User: A lysine on one of this target's helices sits between acidic antibody side chains. What surrounds it?

The target is a BolA/IbaG family iron-sulfur metabolism protein from Betaproteobacteria: MTSNDIKQSIIEKLECEFVEILGEDGAHFEGTIVSSLFEGLNRVKQHQLVFNALGDKMKSDIHALSMKTYTPNEWDQLKT

The starting antibody Fv is: VH: EVKLHQSGAELVNPGASVKISCKAPGYDLTLYFIEWVKQRPGHGLEWIGEILLEGGKTNYNEKFKDKATFTADTSSNTAYMQLSSLTSDDSAVYYCAKFDRDYWGQGTTVTVSS VL: DIELTQSPSSMYASLGERVTITCKASQDIDNYLNWFQQKPGKSPKTLIYHADKLADGVPSRFSGSGSGQDYSLIISSLEFEDMGIYYCLQYYEYPYTFGGGTKLELK

Modelled complex:
Amino acid sequence: MTSNDIKQSIIEKLECEFVEILGEDGAHFEGTIVSSLFEGLNRVKQHQLVFNALGDKMKSDIHALSMKTYTPNEWDQLKT
Amino acid sequence: EVKLHQSGAELVNPGASVKISCKAPGYDLTLYFIEWVKQRPGHGLEWIGEILLEGGKTNYNEKFKDKATFTADTSSNTAYMQLSSLTSDDSAVYYCAKFDRDYWGQGTTVTVSS
Amino acid sequence: DIELTQSPSSMYASLGERVTITCKASQDIDNYLNWFQQKPGKSPKTLIYHADKLADGVPSRFSGSGSGQDYSLIISSLEFEDMGIYYCLQYYEYPYTFGGGTKLELK
């Protein structure tokens, strides 16, 4: 399981403005996910939406995923 | 114009069950949490819980977990709430909603008779 | 459960007046707060989400502010159509809870 495999699994289910997945050991991953679908959701529900997109891959292939979720507006504010 | 549309008013006997539907014609609800809210006259608003239509993830207010059951049918783009073992305390208007938008259903009045 | 206390519970105001309604949370809710308006016989309508973001189609005379435990809904210049009951909601943690409401009537 690679970082790109995780990224593609997220993108297939969720419309995202930005996705970056890092994880060189193939088991522990760090993600940054930006999506307008996070509007009006708390952090717990934003993470649930990402986990729902990963589905069975969270159960079998991914040992740990630490994630940061942002709306596009939050993300734009951090970059400038 | 996109609105949530709920099933019609219910008049039922104590101990019965009702199932309320909620859908948005022409709007895909699949990746959204749909919230369910109870309103009794003069008592304000109570959050019952929510369901994510894709995958069926539910989060319930503990007060309602033995009263309400959420289901979803993604093929018909519809969320459901079933209320069971009805008593007079369950007489209320019930809404479905998406809180960050002007997407509230018109409300479904449930009246539990004698 | 997080308790939301709205103030005032009811009020009268004149056309053109600036109106402020407050919502105090029993703990820090990190701006996870929405404001709704409900007119008699109608469903609630979302005005403000995430403390200060104006929902689509809501007039710009409405605004939200606050942080931590203290939040406000502001109507900069009251119009006749603004009469109704206003509710806050926290969605910081389960169960989500509403404030008791503020009834706004024209003087």
């Amino acid at each position: 399981m690679t970082s790109n495999d995780i990224k593609q699994s997220i993108i297939e289910k969720l419309e995202c403005e930005f996705v970056e997945i890092l994880g060189e050991d193939g088991a522990h991953f760090e993600g940054t996910i930006v999506s307008s679908l996070f509007e009006g959701l708390n952090r717990v529900k934003q993470h649930q939406l990402v986990f729902n997109a990963l589905g069975d891959k969270m159960k079998s292939d991914i040992h740990a995923l630490s994630m940061k979720t942002y709306t596009p507006n939050e993300w734009d504010q951090l970059k400038t | 114009e996109v609105k949530l549309h709920q099933s019609g008013a219910e008049l039922v006997n104590p101990g019965a069950s009702v199932k309320i539907s909620c859908k948005a014609p022409g709007y895909d609800l699949t990746l959204y949490f749909i919230e369910w809210v109870k309103q009794r006259p003069g008592h304000g608003l109570e959050w019952i819980g929510e369901i994510l239509l894709e995958g069926g993830k539910t989060n319930y207010n503990e007060k309602f977990k033995d009263k309400a059951t959420f289901t979803a049918d993604t093929s018909s783009n519809t969320a459901y709430m079933q209320l069971s073992s009805l008593t007079s305390d369950d007489s209320a208007v019930y809404y479905c909603a998406k809180f960050d938008r002007d997407y509230w259903g018109q409300g479904t009045t449930v009246t539990v008779s004698s | 459960d997080i308790e939301l206390t709205q103030s005032p519970s009811s009020m009268y105001a004149s056309l053109g007046e600036r109106v402020t309604i407050t919502c105090k949370a029993s703990q820090d809710i990190d701006n996870y707060l929405n404001w709704f308006q409900q007119k008699p016989g109608k469903s609630p309508k979302t005005l403000i989400y995430h403390a200060d973001k104006l929902a689509d189609g809501v007039p710009s005379r409405f605004s939200g502010s606050g942080s931590g435990q203290d939040y406000s809904l502001i109507i900069s210049s009251l119009e006749f159509e603004d009469m109704g009951i206003y509710y806050c909601l926290q969605y910081y943690e389960y169960p989500y809870t509403f404030g008791g409401g503020t009834k706004l009537e024209l003087k």

Advisor: That lysine, K45, forms salt bridges with H:E35 and H:E50. The site also includes helical Q48, L49 and N52 and a loop from E39 to N42. H: and L: mark the heavy and light chains, numbered sequentially; unprefixed residues are the target's. All structures and binding changes here are computed, not measured in a lab. Each trial is compared with the best design so far, the incumbent.

User: H:K57, in CDR-H2, grazes Q48. In what direction, if any, would H:K57→S move binding?

Advisor: Predicted binding stays about where it is. Serine brushes N52 instead, apparently exchanging one marginal contact for another.

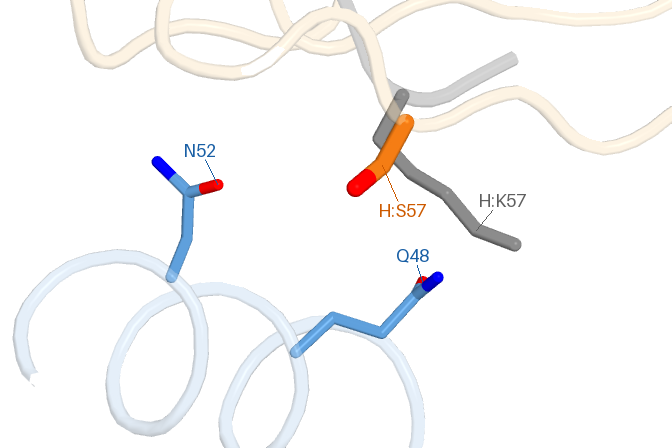
H:K57→S beside Q48 and N52, with the old side chain gray, the new one orange and target residues blue. These views use one predicted model apiece and draw its polar contacts as dashes; some don't hold up in repeat predictions, and the text doesn't count them.

User: L:E93, in CDR-L3, has no lasting target contact. How does L:E93→D change binding?

Advisor: It leaves modelled binding essentially as is. Aspartate keeps the charge and doesn't engage the target either.

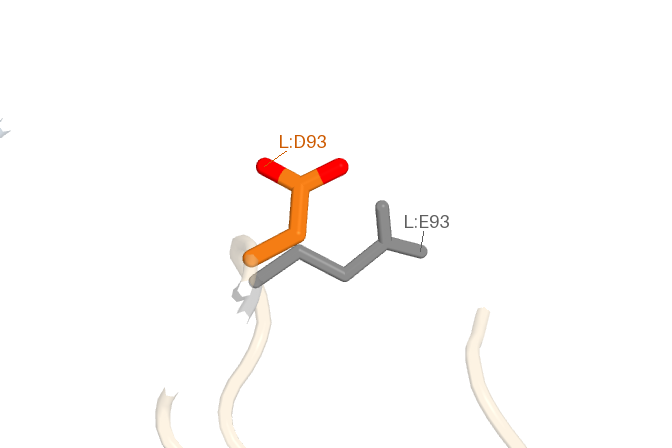
L:E93→D, with no target residue near enough to draw.

User: H:D100, in CDR-H3, rests against G40, and L:Y92, in CDR-L3, grazes N42. Is the target bound less tightly after H:D100→L with L:Y92→P?

Advisor: Yes, far less tightly, the predictions say. The complex cannot be placed reliably. Removing a charge or forcing proline into the loop could each be responsible.

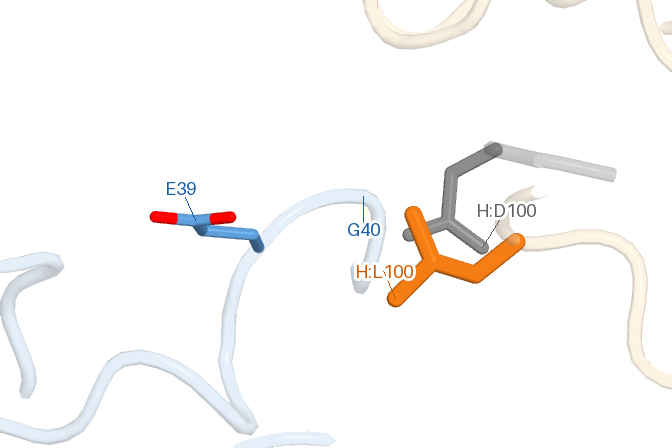
H:D100→L near E39 and G40.

User: H:F33, in CDR-H1, lies against K45, and L:Y96, in CDR-L3, hydrogen-bonds to N42 and K45. What do H:F33→Y and L:Y96→F together do to affinity?

Advisor: They lower predicted affinity sharply, leaving the binding geometry uncertain. One ring gains a hydroxyl that may not fit, while the other loses its hydrogen-bonding group. Either could hurt.

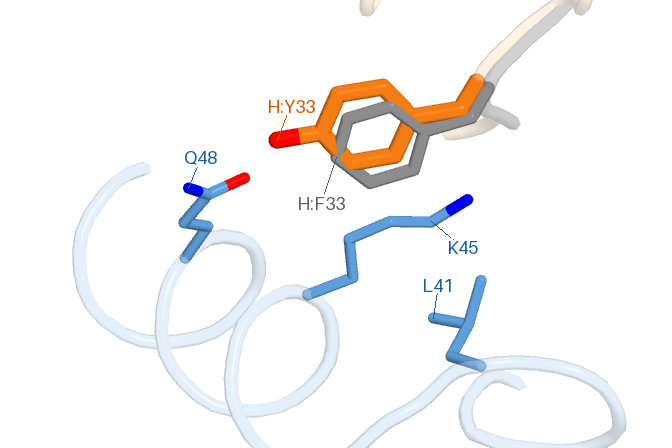
H:F33→Y laid onto the earlier design's pose, with L41, K45 and Q48.

User: H:L52, in CDR-H2, nestles against L49 and N52, and framework L:Y49 hydrogen-bonds to E39. Which way do H:L52→S and L:Y49→W move binding?

Advisor: Downward, in the prediction, with no dependable pose to inspect. Serine may be too small and polar to cover L49, though this pair can't separate the two mutations.

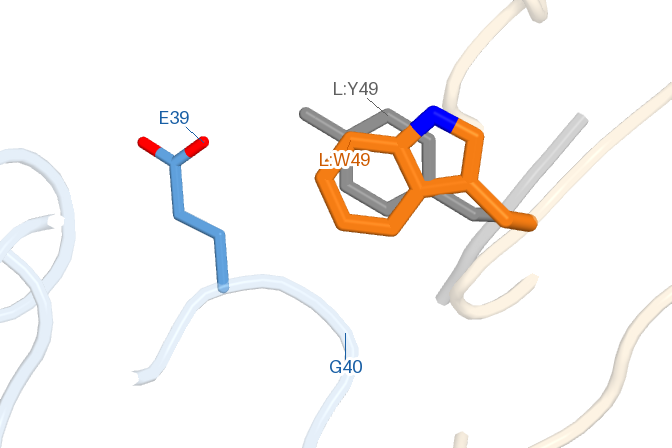
L:Y49→W near E39 and G40.

User: L:Y94, in CDR-L3, lightly touches K45 and Q48. How does L:Y94→S change binding when joined by H:K57→S, at the lysine that grazes Q48?

Advisor: The pair boosts predicted binding and becomes the incumbent. H:S57 brushes N52, L:S94 makes no lasting contact, and L:Y96 now lies against K45. Since H:K57→S alone changed little, the gain probably comes from L:Y94→S or the combination. Removing the ring may let its neighbours settle around K45.

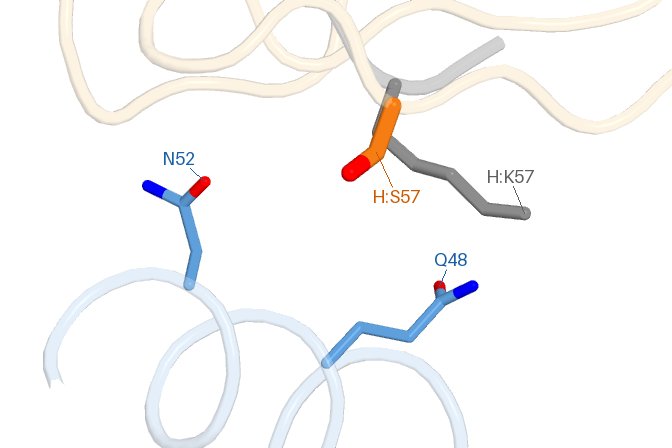
H:K57→S with Q48 and N52.

User: H:E50, in CDR-H2, presses against K45 and forms a salt bridge with it. Is the target bound less tightly after H:E50→D?

Advisor: No, it is predicted to be bound more tightly, and the mutation is carried forward. Aspartate keeps the salt bridge without the packing. The shorter acid may hold the lysine's charged tip with less crowding.

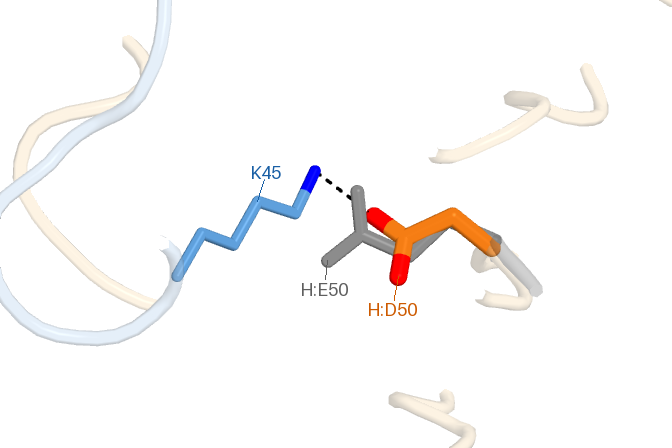
H:E50→D with K45.

User: L:Y49 lies against E39 and hydrogen-bonds to it, while L:Y92 skims N42. What do L:Y49→R and L:Y92→L do to affinity?

Advisor: Nothing meaningful; computed affinity holds steady, so the incumbent stays. Arginine forms no lasting contact despite the nearby acid, and L:L92 makes a backbone hydrogen bond to N42. The effects may be small or may cancel.

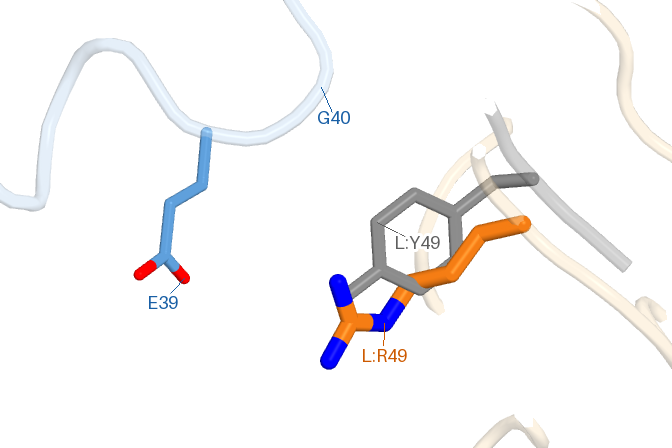
L:Y49→R near E39 and G40.

User: H:E54, in CDR-H2, has a salt bridge with K13 and a backbone hydrogen bond to N52. In what direction would H:E54→L move binding?

Advisor: Upward, by prediction, making this the incumbent. Leucine gives up the salt bridge, keeps the backbone bond and settles against N52 and A53. H:L31 now reaches L37 and H:S57 hydrogen-bonds to N52, while L:Y49 eases off E39. Covering the helix surface seems worth more than an ion pair that water probably competes for.

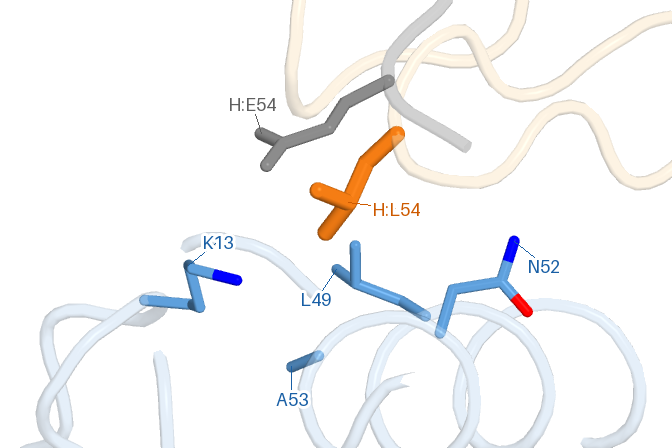
H:E54→L with K13, L49, N52 and A53.

User: L:Y49 now only grazes E39. How does L:Y49→W alone change binding?

Advisor: Expected binding is about the same, and tyrosine stays. Tryptophan leans on E39 and G40, but that extra contact seems to count for little. Its tolerance here points to H:L52→S as the cause of the earlier paired loss, although the background differs.

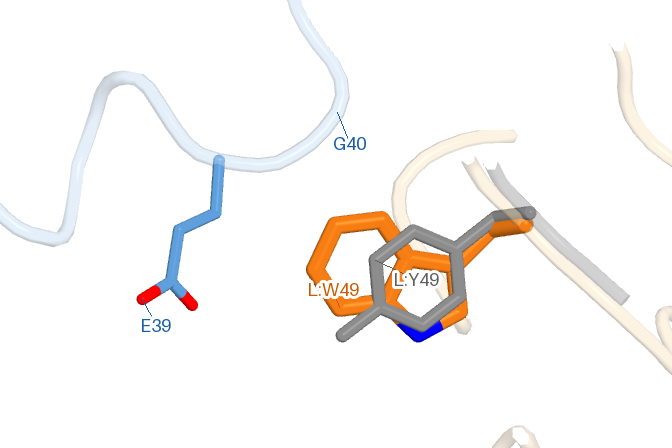
L:Y49→W with E39 and G40.

User: H:G55, in CDR-H2, brushes N52, as L:Y49 does E39. Is the target bound less tightly after H:G55→L with L:Y49→F?

Advisor: Yes, much less tightly in the model. The new side chains lie against N52 and E39 respectively, and L:Y96 gains a hydrogen bond to K45. But H:L54 loses its backbone bond to N52 and its contact with A53. I suspect the loop needs glycine's backbone freedom, though neither mutation is tested alone.

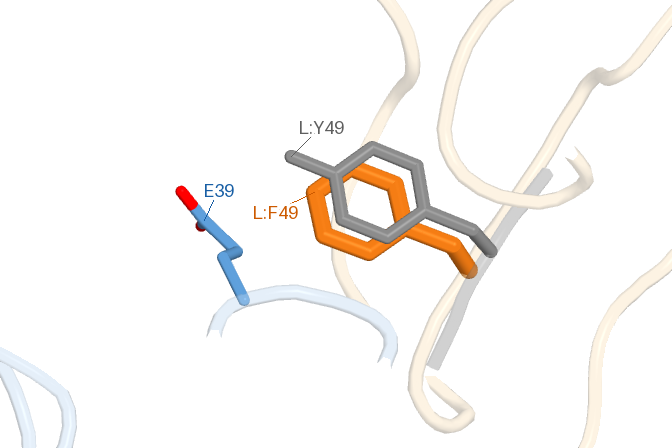
L:Y49→F with E39.

User: H:L52 sits against L49 and N52, while H:R101, in CDR-H3, has no lasting target contact. What do H:L52→N and H:R101→N do to affinity?

Advisor: They lower predicted affinity greatly. H:N52 hydrogen-bonds to the target's N52 but no longer covers L49, and H:L54 loses its backbone bond. L:Y49 regains E39, and H:N101 stays clear of the target. Lost hydrophobic contact would fit both polar replacements of H:L52, but changing H:R101 could matter indirectly.

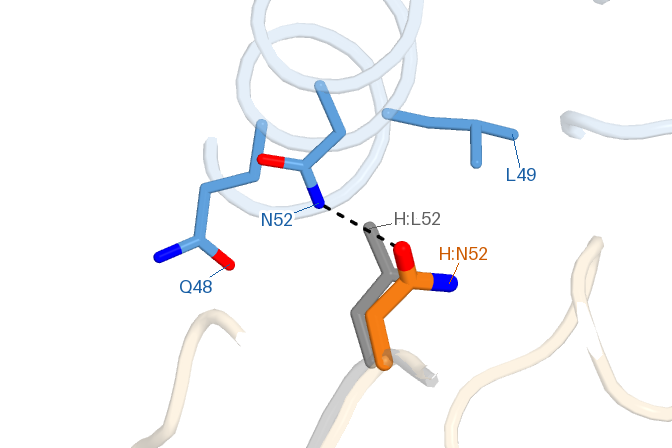
H:L52→N with Q48, L49 and N52.

User: H:F33 now lies against L41, K45 and Q48. Which way does H:F33→I move binding?

Advisor: Steeply downward, as computed. Isoleucine keeps L41 and K45 but loses Q48, which H:L52 and H:S57 touch instead. H:Y32 comes off L37, and H:N59 loses its hydrogen bond to Q48. A flat ring probably fills this space in a way a branched side chain cannot.

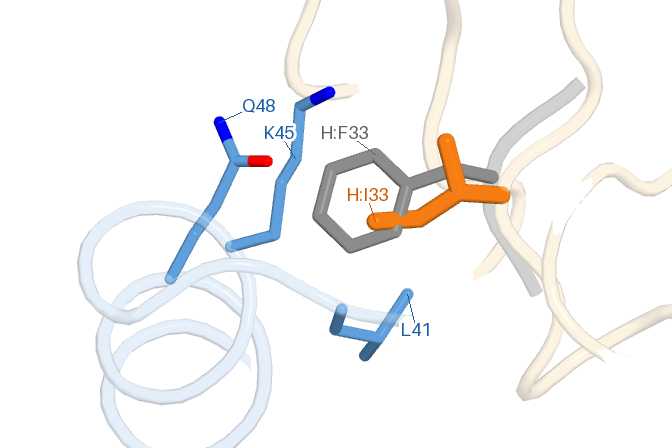
H:F33→I with L41, K45 and Q48.

User: H:N59, in CDR-H2, hydrogen-bonds to Q48. L:Y91, in CDR-L3, rests on L41 and makes a backbone hydrogen bond to N42. How do H:N59→R and L:Y91→Q change binding?

Advisor: They erode predicted binding. Arginine loses the Q48 bond and only skims V44 and K45. Glutamine keeps the backbone bond and adds a hydrogen bond to K45, but leaves L41. H:L52 and H:S57 meet Q48, L:Y49 meets E39, and H:Y32 loses L37. The lost ring or a positive charge near K45 could each explain the drop.

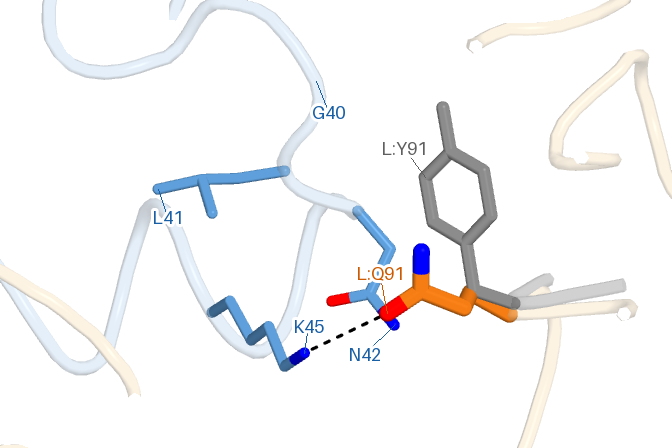
L:Y91→Q with G40, L41, N42 and K45.

User: L:Y92 skims N42. Is the target bound less tightly after L:Y92→L alone?

Advisor: No, about equally tightly by prediction, so the incumbent stays. Leucine's backbone hydrogen-bonds to N42, with no evident benefit. This suggests that L:Y49→R was also near neutral in their shared trial.

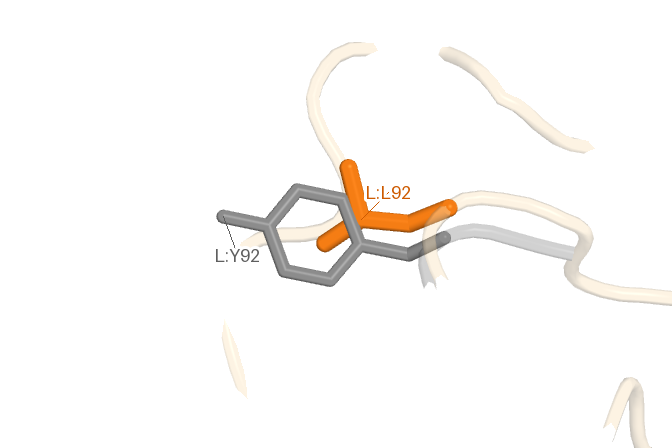
L:Y92→L, with no target residue close enough to show.

User: Which design is best overall?

Advisor: The one carrying H:E50→D, H:E54→L, H:K57→S and L:Y94→S. It is predicted to bind far better than the start, with a confidently modelled interface.

Its sequence is: VH: EVKLHQSGAELVNPGASVKISCKAPGYDLTLYFIEWVKQRPGHGLEWIGDILLLGGSTNYNEKFKDKATFTADTSSNTAYMQLSSLTSDDSAVYYCAKFDRDYWGQGTTVTVSS VL: DIELTQSPSSMYASLGERVTITCKASQDIDNYLNWFQQKPGKSPKTLIYHADKLADGVPSRFSGSGSGQDYSLIISSLEFEDMGIYYCLQYYESPYTFGGGTKLELK

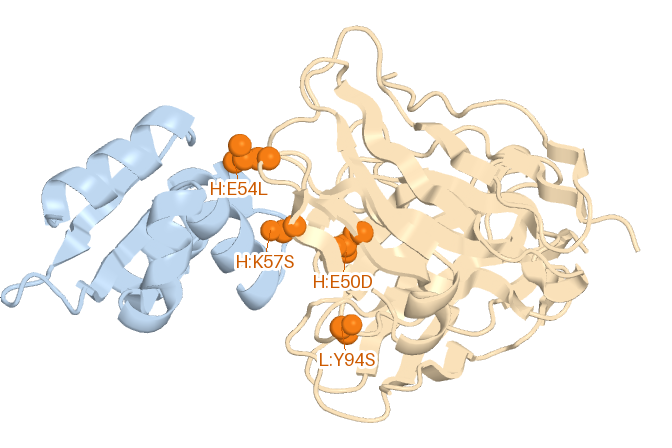
The whole final complex, target pale blue and binder pale orange, with side chains that differ from the start as orange spheres.

User: What does this target want from a binder?

Advisor: The predictions favor surrounding K45 with acids and rings: H:E35 and the short H:D50 for its charge, H:F33 and L:Y96 along its side chain. A small residue at L:94 appears to help, at least alongside H:S57.

On the helix, they favor leucines at H:52 and H:54 covering L49, N52 and A53, with polar H:S57 and H:N59 hydrogen-bonding to N52 and Q48. The best design also sets H:L31 and H:Y32 against L37, H:D100 against G40, and L:Y32, L:Y91 and L:Y96 around L41 and N42. L:49, L:92 and L:93 tolerate some substitutions without predicted gain.

The clearest thing to avoid is trading the H:F33 ring for isoleucine. On evidence from paired mutations only, be wary of polar residues at H:52, bulk at H:55, proline at L:92, and changes to H:N59, H:D100, L:Y91 or L:Y96. An added hydrogen bond is no guarantee of better predicted binding, especially when it costs hydrophobic contact.